# Mutations in a nanobody designed against an SCP domain-containing protein

The target is an SCP domain-containing protein from unclassified Acidobacteriota.

Target sequence: MSMERRAFELINEQRHANGLRPFEWDEDLCRMARALSGQMASQNFFNHVTPDGRDMTARAHSNGIMHWRALGENIAYNQGFDDPAGFAVERWMNSAKHRDNILNGYFTRSGIGVARSSDGRVFFTQVFITR

Starting nanobody, numbered sequentially: QVQLVESGGGLVQAGGSLRLSCAASRSILLFDIMGWYRQAPGKQRELVADIDSDGNTNYADSVKGRFTIARDNAKNTAYLQMNSLKPEDTAVYYCNAIRDGYSLLILWGQGTQVTVSS

All structures and binding effects described here are predicted by computation rather than measured.

## 1. R99Y/Y102G

For the R99Y/Y102G design, we would expect much weaker binding than for the starting nanobody, our first template. In the template's CDR3, Arg99 forms a salt bridge with target Asp100 and hydrogen-bonds to Asn101 and the Lys97 backbone, while the Tyr102 backbone bonds to target His48 and His98. Tyrosine cannot supply arginine's charge, and glycine may loosen the loop, but no reliable complex emerges to show what changes.

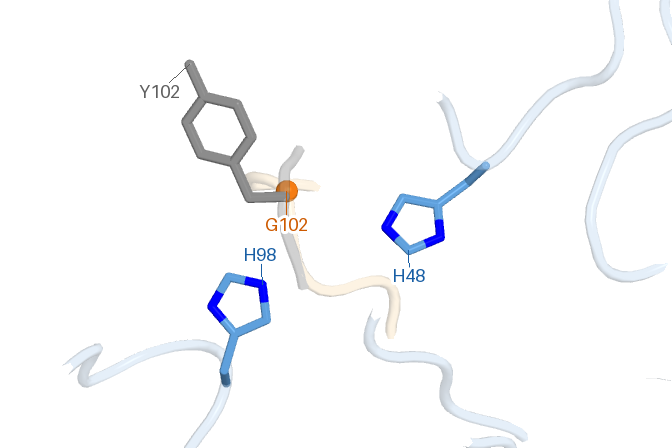
Y102G beside target His48 and His98, with the old side chain gray, the new orange and target residues blue. These views use one predicted model apiece and draw its polar contacts as dashes; a bond that most other predictions lack is treated as absent in the text.

## 2. Y102T/S103Y

Introducing Y102T/S103Y lowers predicted affinity. Binder Thr102 contacts target Phe46, Ile75 and His98 but loses the backbone bond to His48. Tyr103 still lies against target Lys97 and His98, yet lacks serine's hydrogen bonds to Asn74 and the Lys97 backbone. These losses may outweigh the gains.

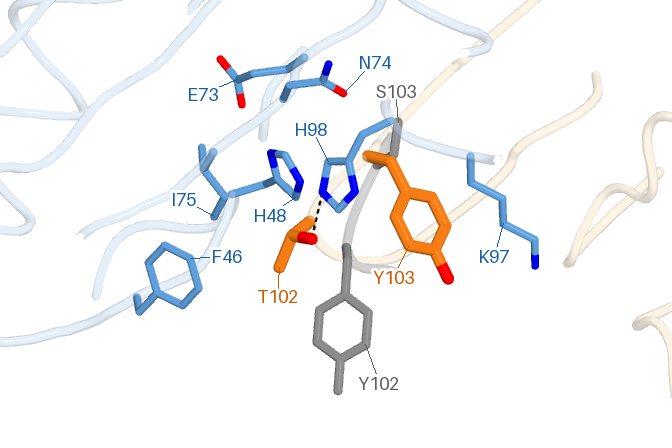
Y102T/S103Y with target Phe46, His48, Asn74, Ile75, Lys97 and His98.

## 3. D100L/L104R

Between the template and D100L/L104R, the better predicted binder is the new design, which becomes the template. Binder position 100 makes no lasting contact as either residue. Arg104, like leucine, rests against target His48 and Met56, with backbone bonds to Glu73 and Asn101. The shift toward positive charge might suit nearby target Glu73, but contacts at these positions neither explain the gain nor assign it to one mutation.

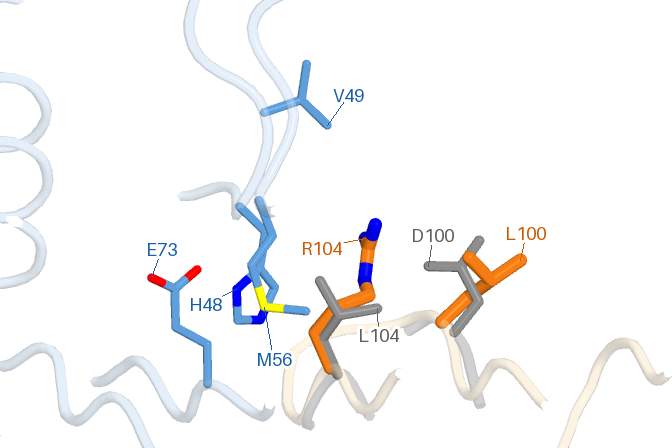
D100L/L104R with target His48, Val49, Met56 and Glu73.

## 4. L105R/L107F

We would expect L105R/L107F to bind far more weakly than the template. The binder's Leu105 and Leu107 cover target Phe107 and Ala70, respectively. Charge or added bulk could disturb these nonpolar contacts, although the design's placement is too uncertain to say.

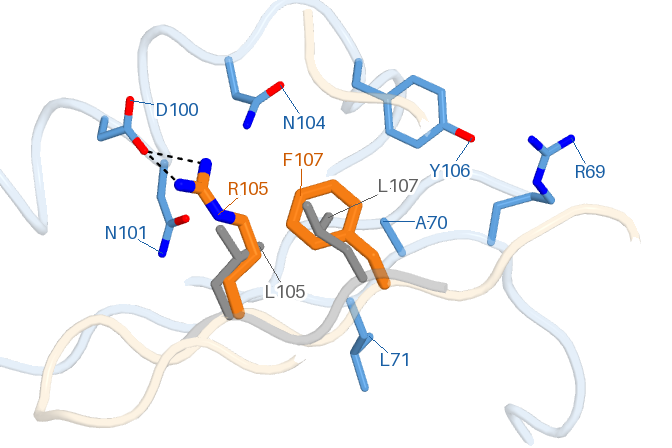
L105R/L107F with target Arg69, Ala70, Leu71, Asn101 and Tyr106.

## 5. I106V

Introducing I106V leaves predicted affinity about the same, and the mutation is not retained here. One carbon shorter, valine preserves the packing against target Met56 and Trp68 and the backbone bond to Leu71. Binder Tyr102 loses a backbone bond that it makes to target Ile75 in this template, at little apparent cost.

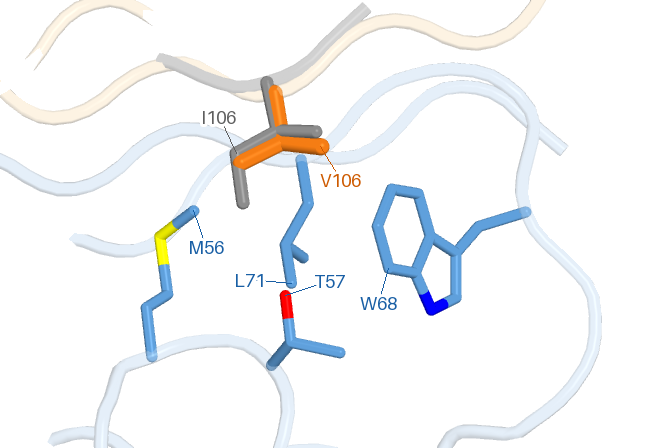
I106V with target Met56, Thr57, Trp68 and Leu71.

## 6. S103W/L107E

Of the template and S103W/L107E, the template is predicted to bind far better. Tryptophan replaces the small binder serine that bonds to target Asn74, Lys97 and Asn101, while glutamate puts charge where leucine met target Ala70. Either could be disruptive, and no dependable binding arrangement is found.

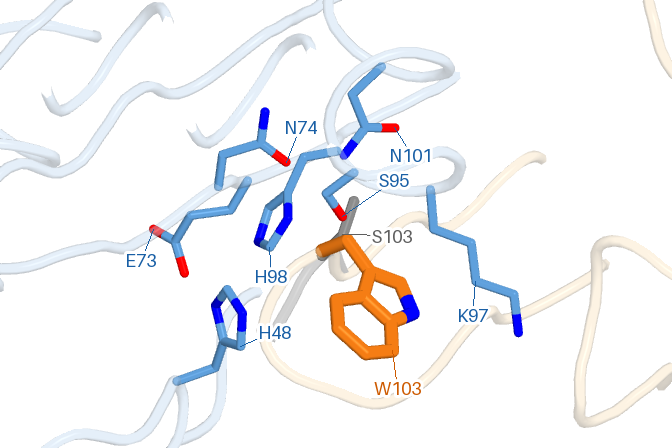
S103W with target Asn74, Lys97, His98 and Asn101.

## 7. R99W/Y102M

For R99W/Y102M, we would expect binding well below the template's. Binder Trp99 lies against target Lys97 and Asp100 without arginine's salt bridge or hydrogen bonds. Met102 keeps tyrosine's packing on target Phe46 and Ile75 but loses the Ile75 backbone bond.

In CDR1, Arg26 also loses its salt bridge to target Asp100. New contacts from binder Leu29 to target Ala96 and Lys97, and a salt bridge from binder Asp32 to Lys97, apparently fail to compensate.

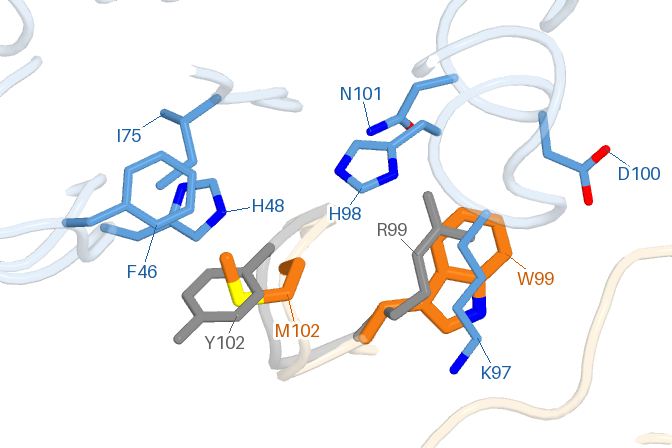
R99W/Y102M with target Phe46, Ile75, Lys97, Asp100 and Asn101.

## 8. R99G/Y102I

Introducing R99G/Y102I sharply lowers predicted affinity and leaves no credible complex. Glycine removes the binder side chain that pairs with target Asp100, a plausible cause. Isoleucine's branching could also affect the binder backbone beside target His48 and His98.

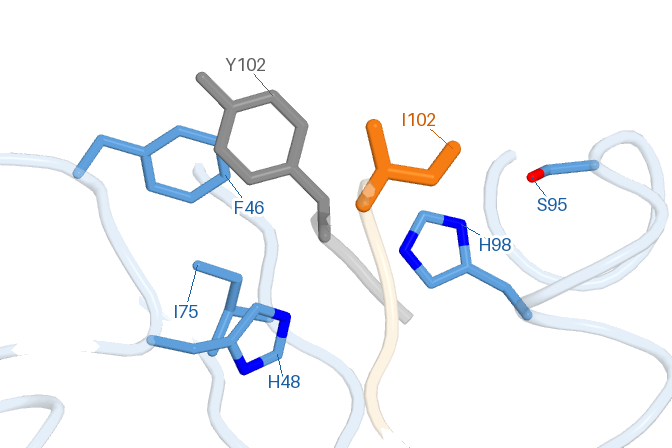
Y102I with target Phe46, His48, Ile75 and His98.

## 9. D32N/I106V

Between the template and D32N/I106V, the new design is the better predicted binder, and both mutations are carried forward. Binder Val106 behaves as in design 5, keeping its contacts with target Met56, Trp68 and Leu71 while Tyr102 loses its Ile75 backbone bond.

Since I106V alone is neutral, the comparison points to D32N, at least alongside valine. Neither residue at this CDR1 position steadily touches the target, so any benefit from removing the negative charge is presumably indirect.

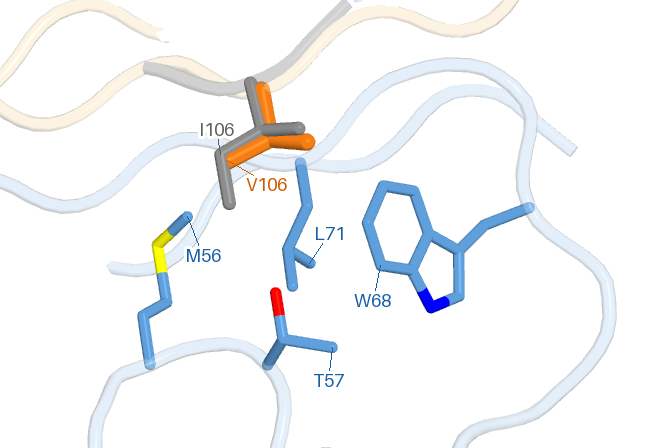
I106V with target Met56, Thr57, Trp68 and Leu71.

## 10. R99W/Y102F

We would expect much weaker binding from R99W/Y102F than from the template. The complex cannot be modelled reliably. Phenylalanine keeps the ring that meets target Phe46 and Ile75, so losing the binder's Arg99 salt bridge to target Asp100 seems the likelier cause.

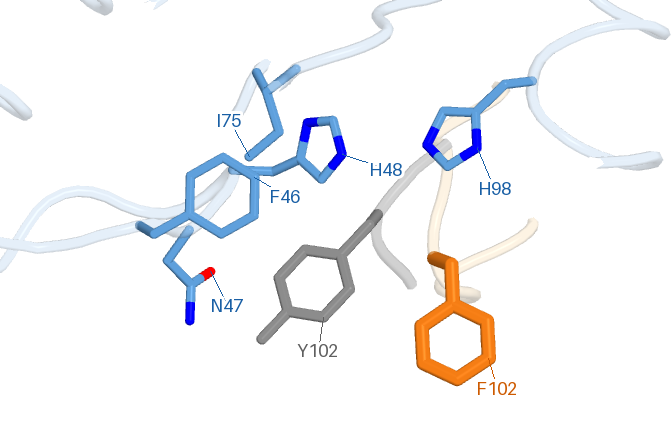
Y102F with target Phe46, His48, Ile75 and His98.

## 11. R104S/V106K

Introducing R104S/V106K greatly reduces predicted affinity. Serine shortens the binder side chain lying against target His48 and Met56, and lysine brings charge to the hydrophobic patch of Met56 and Trp68. Both could weaken packing, though no trustworthy structure confirms this.

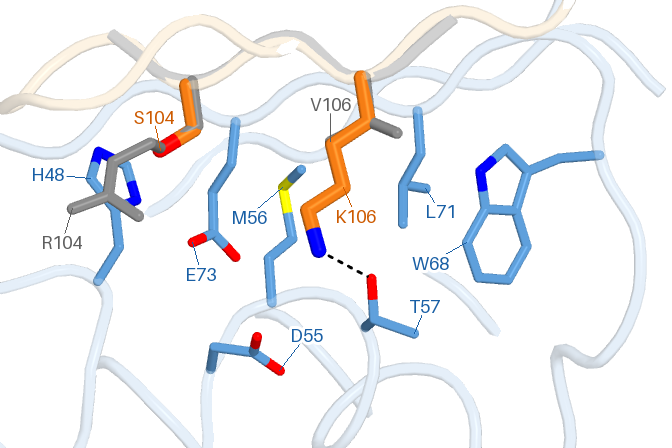
R104S/V106K with target His48, Met56, Trp68, Leu71 and Glu73.

## 12. L105F

Of the template and L105F, the template is by far the better predicted binder. Phenylalanine still contacts target Phe107, and binder Gln1 and Leu107 newly reach target Gly105 and Tyr106, respectively. The contacts do not explain the decline, but the rigid ring may fit less well than leucine.

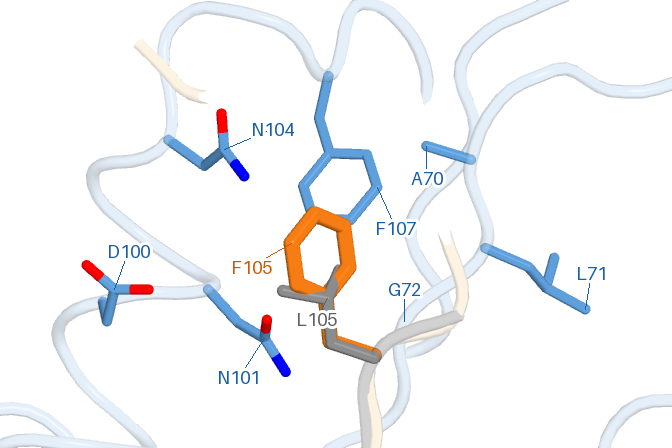
L105F with target Leu71, Gly72, Asn101, Asn104 and Phe107.

## 13. L29F/R104S

For L29F/R104S, we would expect weaker binding than the template's. Binder Ser104 retains arginine's packing partners and backbone bonds. In CDR1, Phe29 reaches target Ala96, Lys97 and Asp100, where leucine made no stable contact, and binder Gln1 meets target Tyr106. However, binder Arg26 loses its salt bridge to target Asp100, which may cost more than the new packing provides.

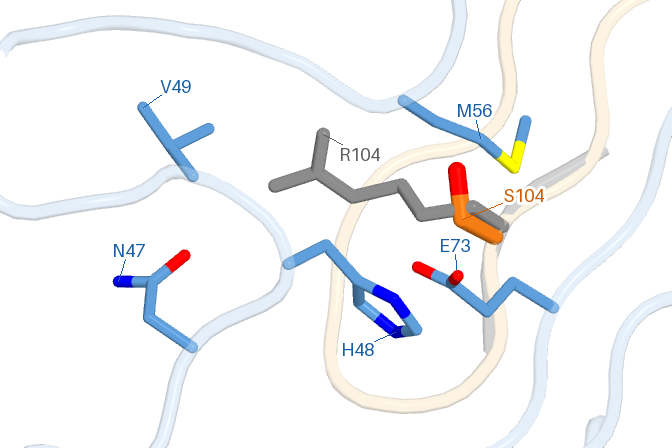
R104S with target His48, Val49, Met56 and Glu73.

## 14. R104L/L105P

Introducing R104L/L105P causes a large drop in predicted affinity, with no well-defined complex. Leucine at binder position 104 is accommodated in the starting nanobody, so proline is the stronger suspect. It could distort the CDR3 stretch that pairs with the target strand at Leu71 and Glu73.

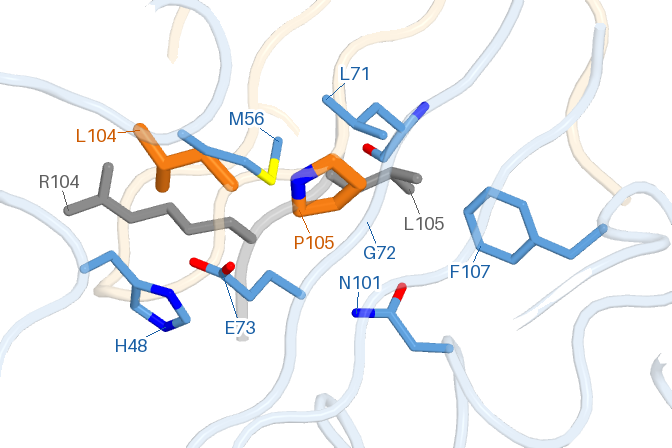
R104L/L105P laid onto the template's pose, with target His48, Met56, Leu71, Glu73 and Phe107.

## 15. Y102L

Between the template and Y102L, predictions favor the new design, which becomes the template. Binder Leu102 keeps the backbone bonds to target His48 and His98 but gives up packing on Phe46 and Ile75, and binder Gly101 loses its backbone bond to His48. The aromatic ring appears dispensable, although these losses do not explain the improvement.

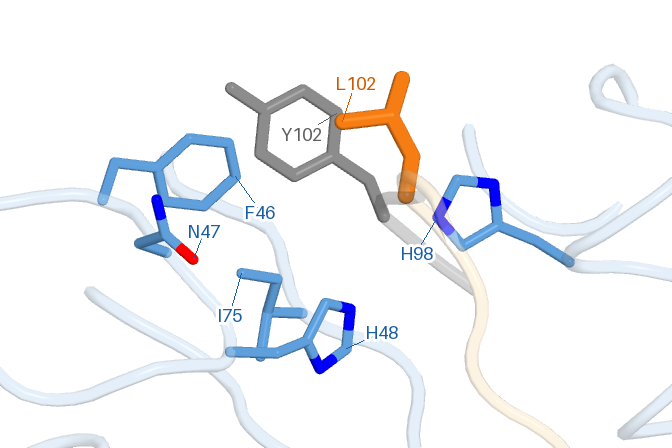
Y102L with target Phe46, His48, Ile75 and His98.

## 16. S103Y

We would expect S103Y to bind much more weakly than the template, and its position on the target is unresolved. This mutation isolates the importance of binder Ser103. Together with designs 2 and 6, it suggests that bulky aromatics cannot reproduce serine's hydrogen bonding among target Asn74, Lys97 and Asn101.

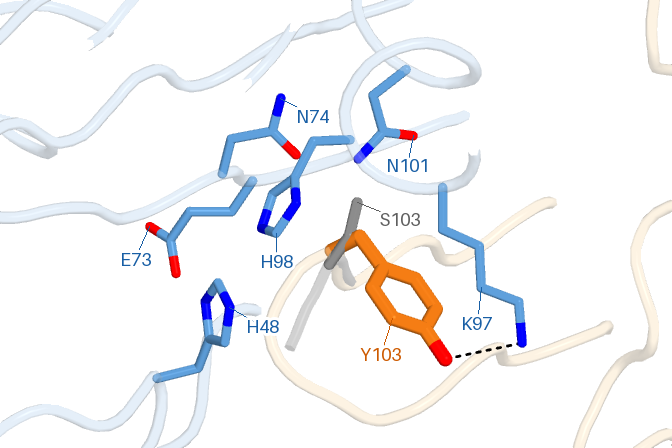
S103Y with target Asn74, Lys97, His98 and Asn101.

## 17. R104Y/V106Y

Introducing R104Y/V106Y lowers predicted affinity substantially. Binder Tyr104 preserves arginine's contacts, though not its charge. Binder Tyr106 keeps the backbone bond to target Leu71 but no longer packs against Met56 and Trp68. That patch may need a compact aliphatic residue, although neither mutation is tested alone.

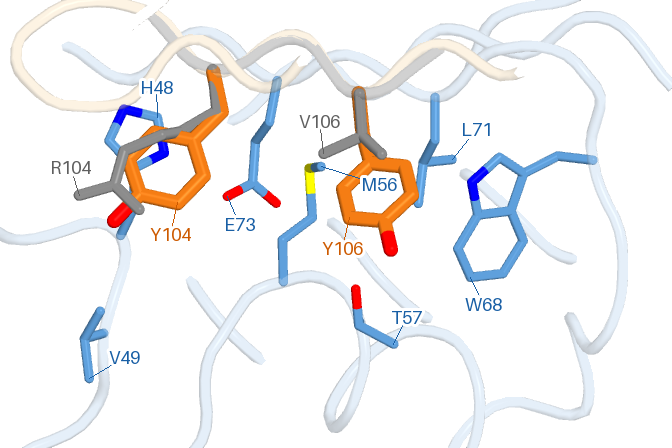
R104Y/V106Y with target His48, Met56, Trp68, Leu71 and Glu73.

## 18. R26H/R99Y

Of the template and R26H/R99Y, the template has much the higher predicted affinity. Both binder arginines lose their salt bridges to target Asp100: His26 makes no persistent contact, and Tyr99 merely rests against Lys97. Binder Ser103 also loses its packing on target Lys97 and its bonds to Asn74 and Asn101. New packing of binder Leu29 on Lys97 seems a poor replacement for this polar network.

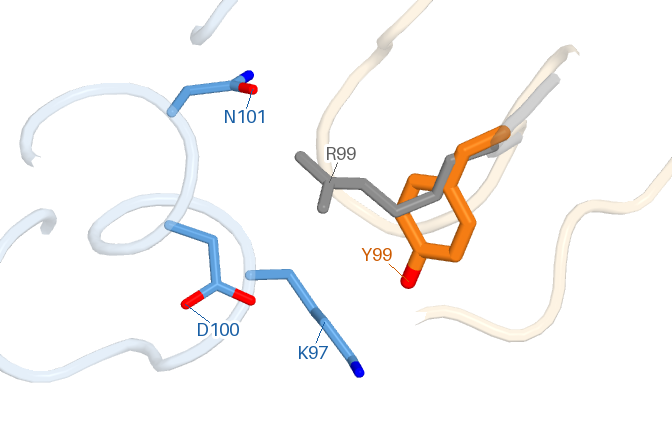
R99Y with target Lys97, Asp100 and Asn101.

## The resulting design and what the target favors

The best design is design 15, carrying D32N/D100L/Y102L/L104R/I106V. Its interface is modelled with confidence, and it is predicted to bind far better than the starting nanobody.

Final sequence: QVQLVESGGGLVQAGGSLRLSCAASRSILLFNIMGWYRQAPGKQRELVADIDSDGNTNYADSVKGRFTIARDNAKNTAYLQMNSLKPEDTAVYYCNAIRLGLSRLVLWGQGTQVTVSS

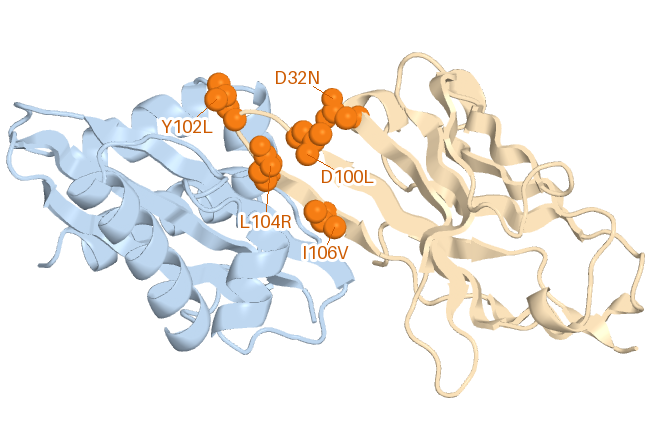
The final complex, with the target pale blue, the binder pale orange and side chains that differ from the start as orange spheres.

The predictions favor an extended binder backbone in which Arg104, Val106 and framework Trp108 hydrogen-bond to the target strand at Glu73, Leu71 and Arg69. Along it, they favor aliphatic side chains: leucine at 105 against target Phe107, valine or isoleucine at 106 against Met56 and Trp68, and leucine at 107 over Ala70. Binder position 104 keeps its contacts with varied side chains, with arginine present in the best design.

At the target helix spanning Lys97 to Asn101, the predictions favor binder Arg26 and Arg99 paired with Asp100, and a small hydrogen-bonding serine at 103. Leucine is preferred to tyrosine at 102, where the backbone engages target His48 and His98. Uncharged residues at binder positions 32 and 100 accompany the gains without steady target contact.

The predictions argue against replacing Arg99 and against aromatics at 103 or 105. Less certainly, because these mutations appear only in pairs, they disfavor proline at 105 and charged or aromatic residues at 105 to 107. Extra packing is not predicted to make up for losing the salt bridges to target Asp100.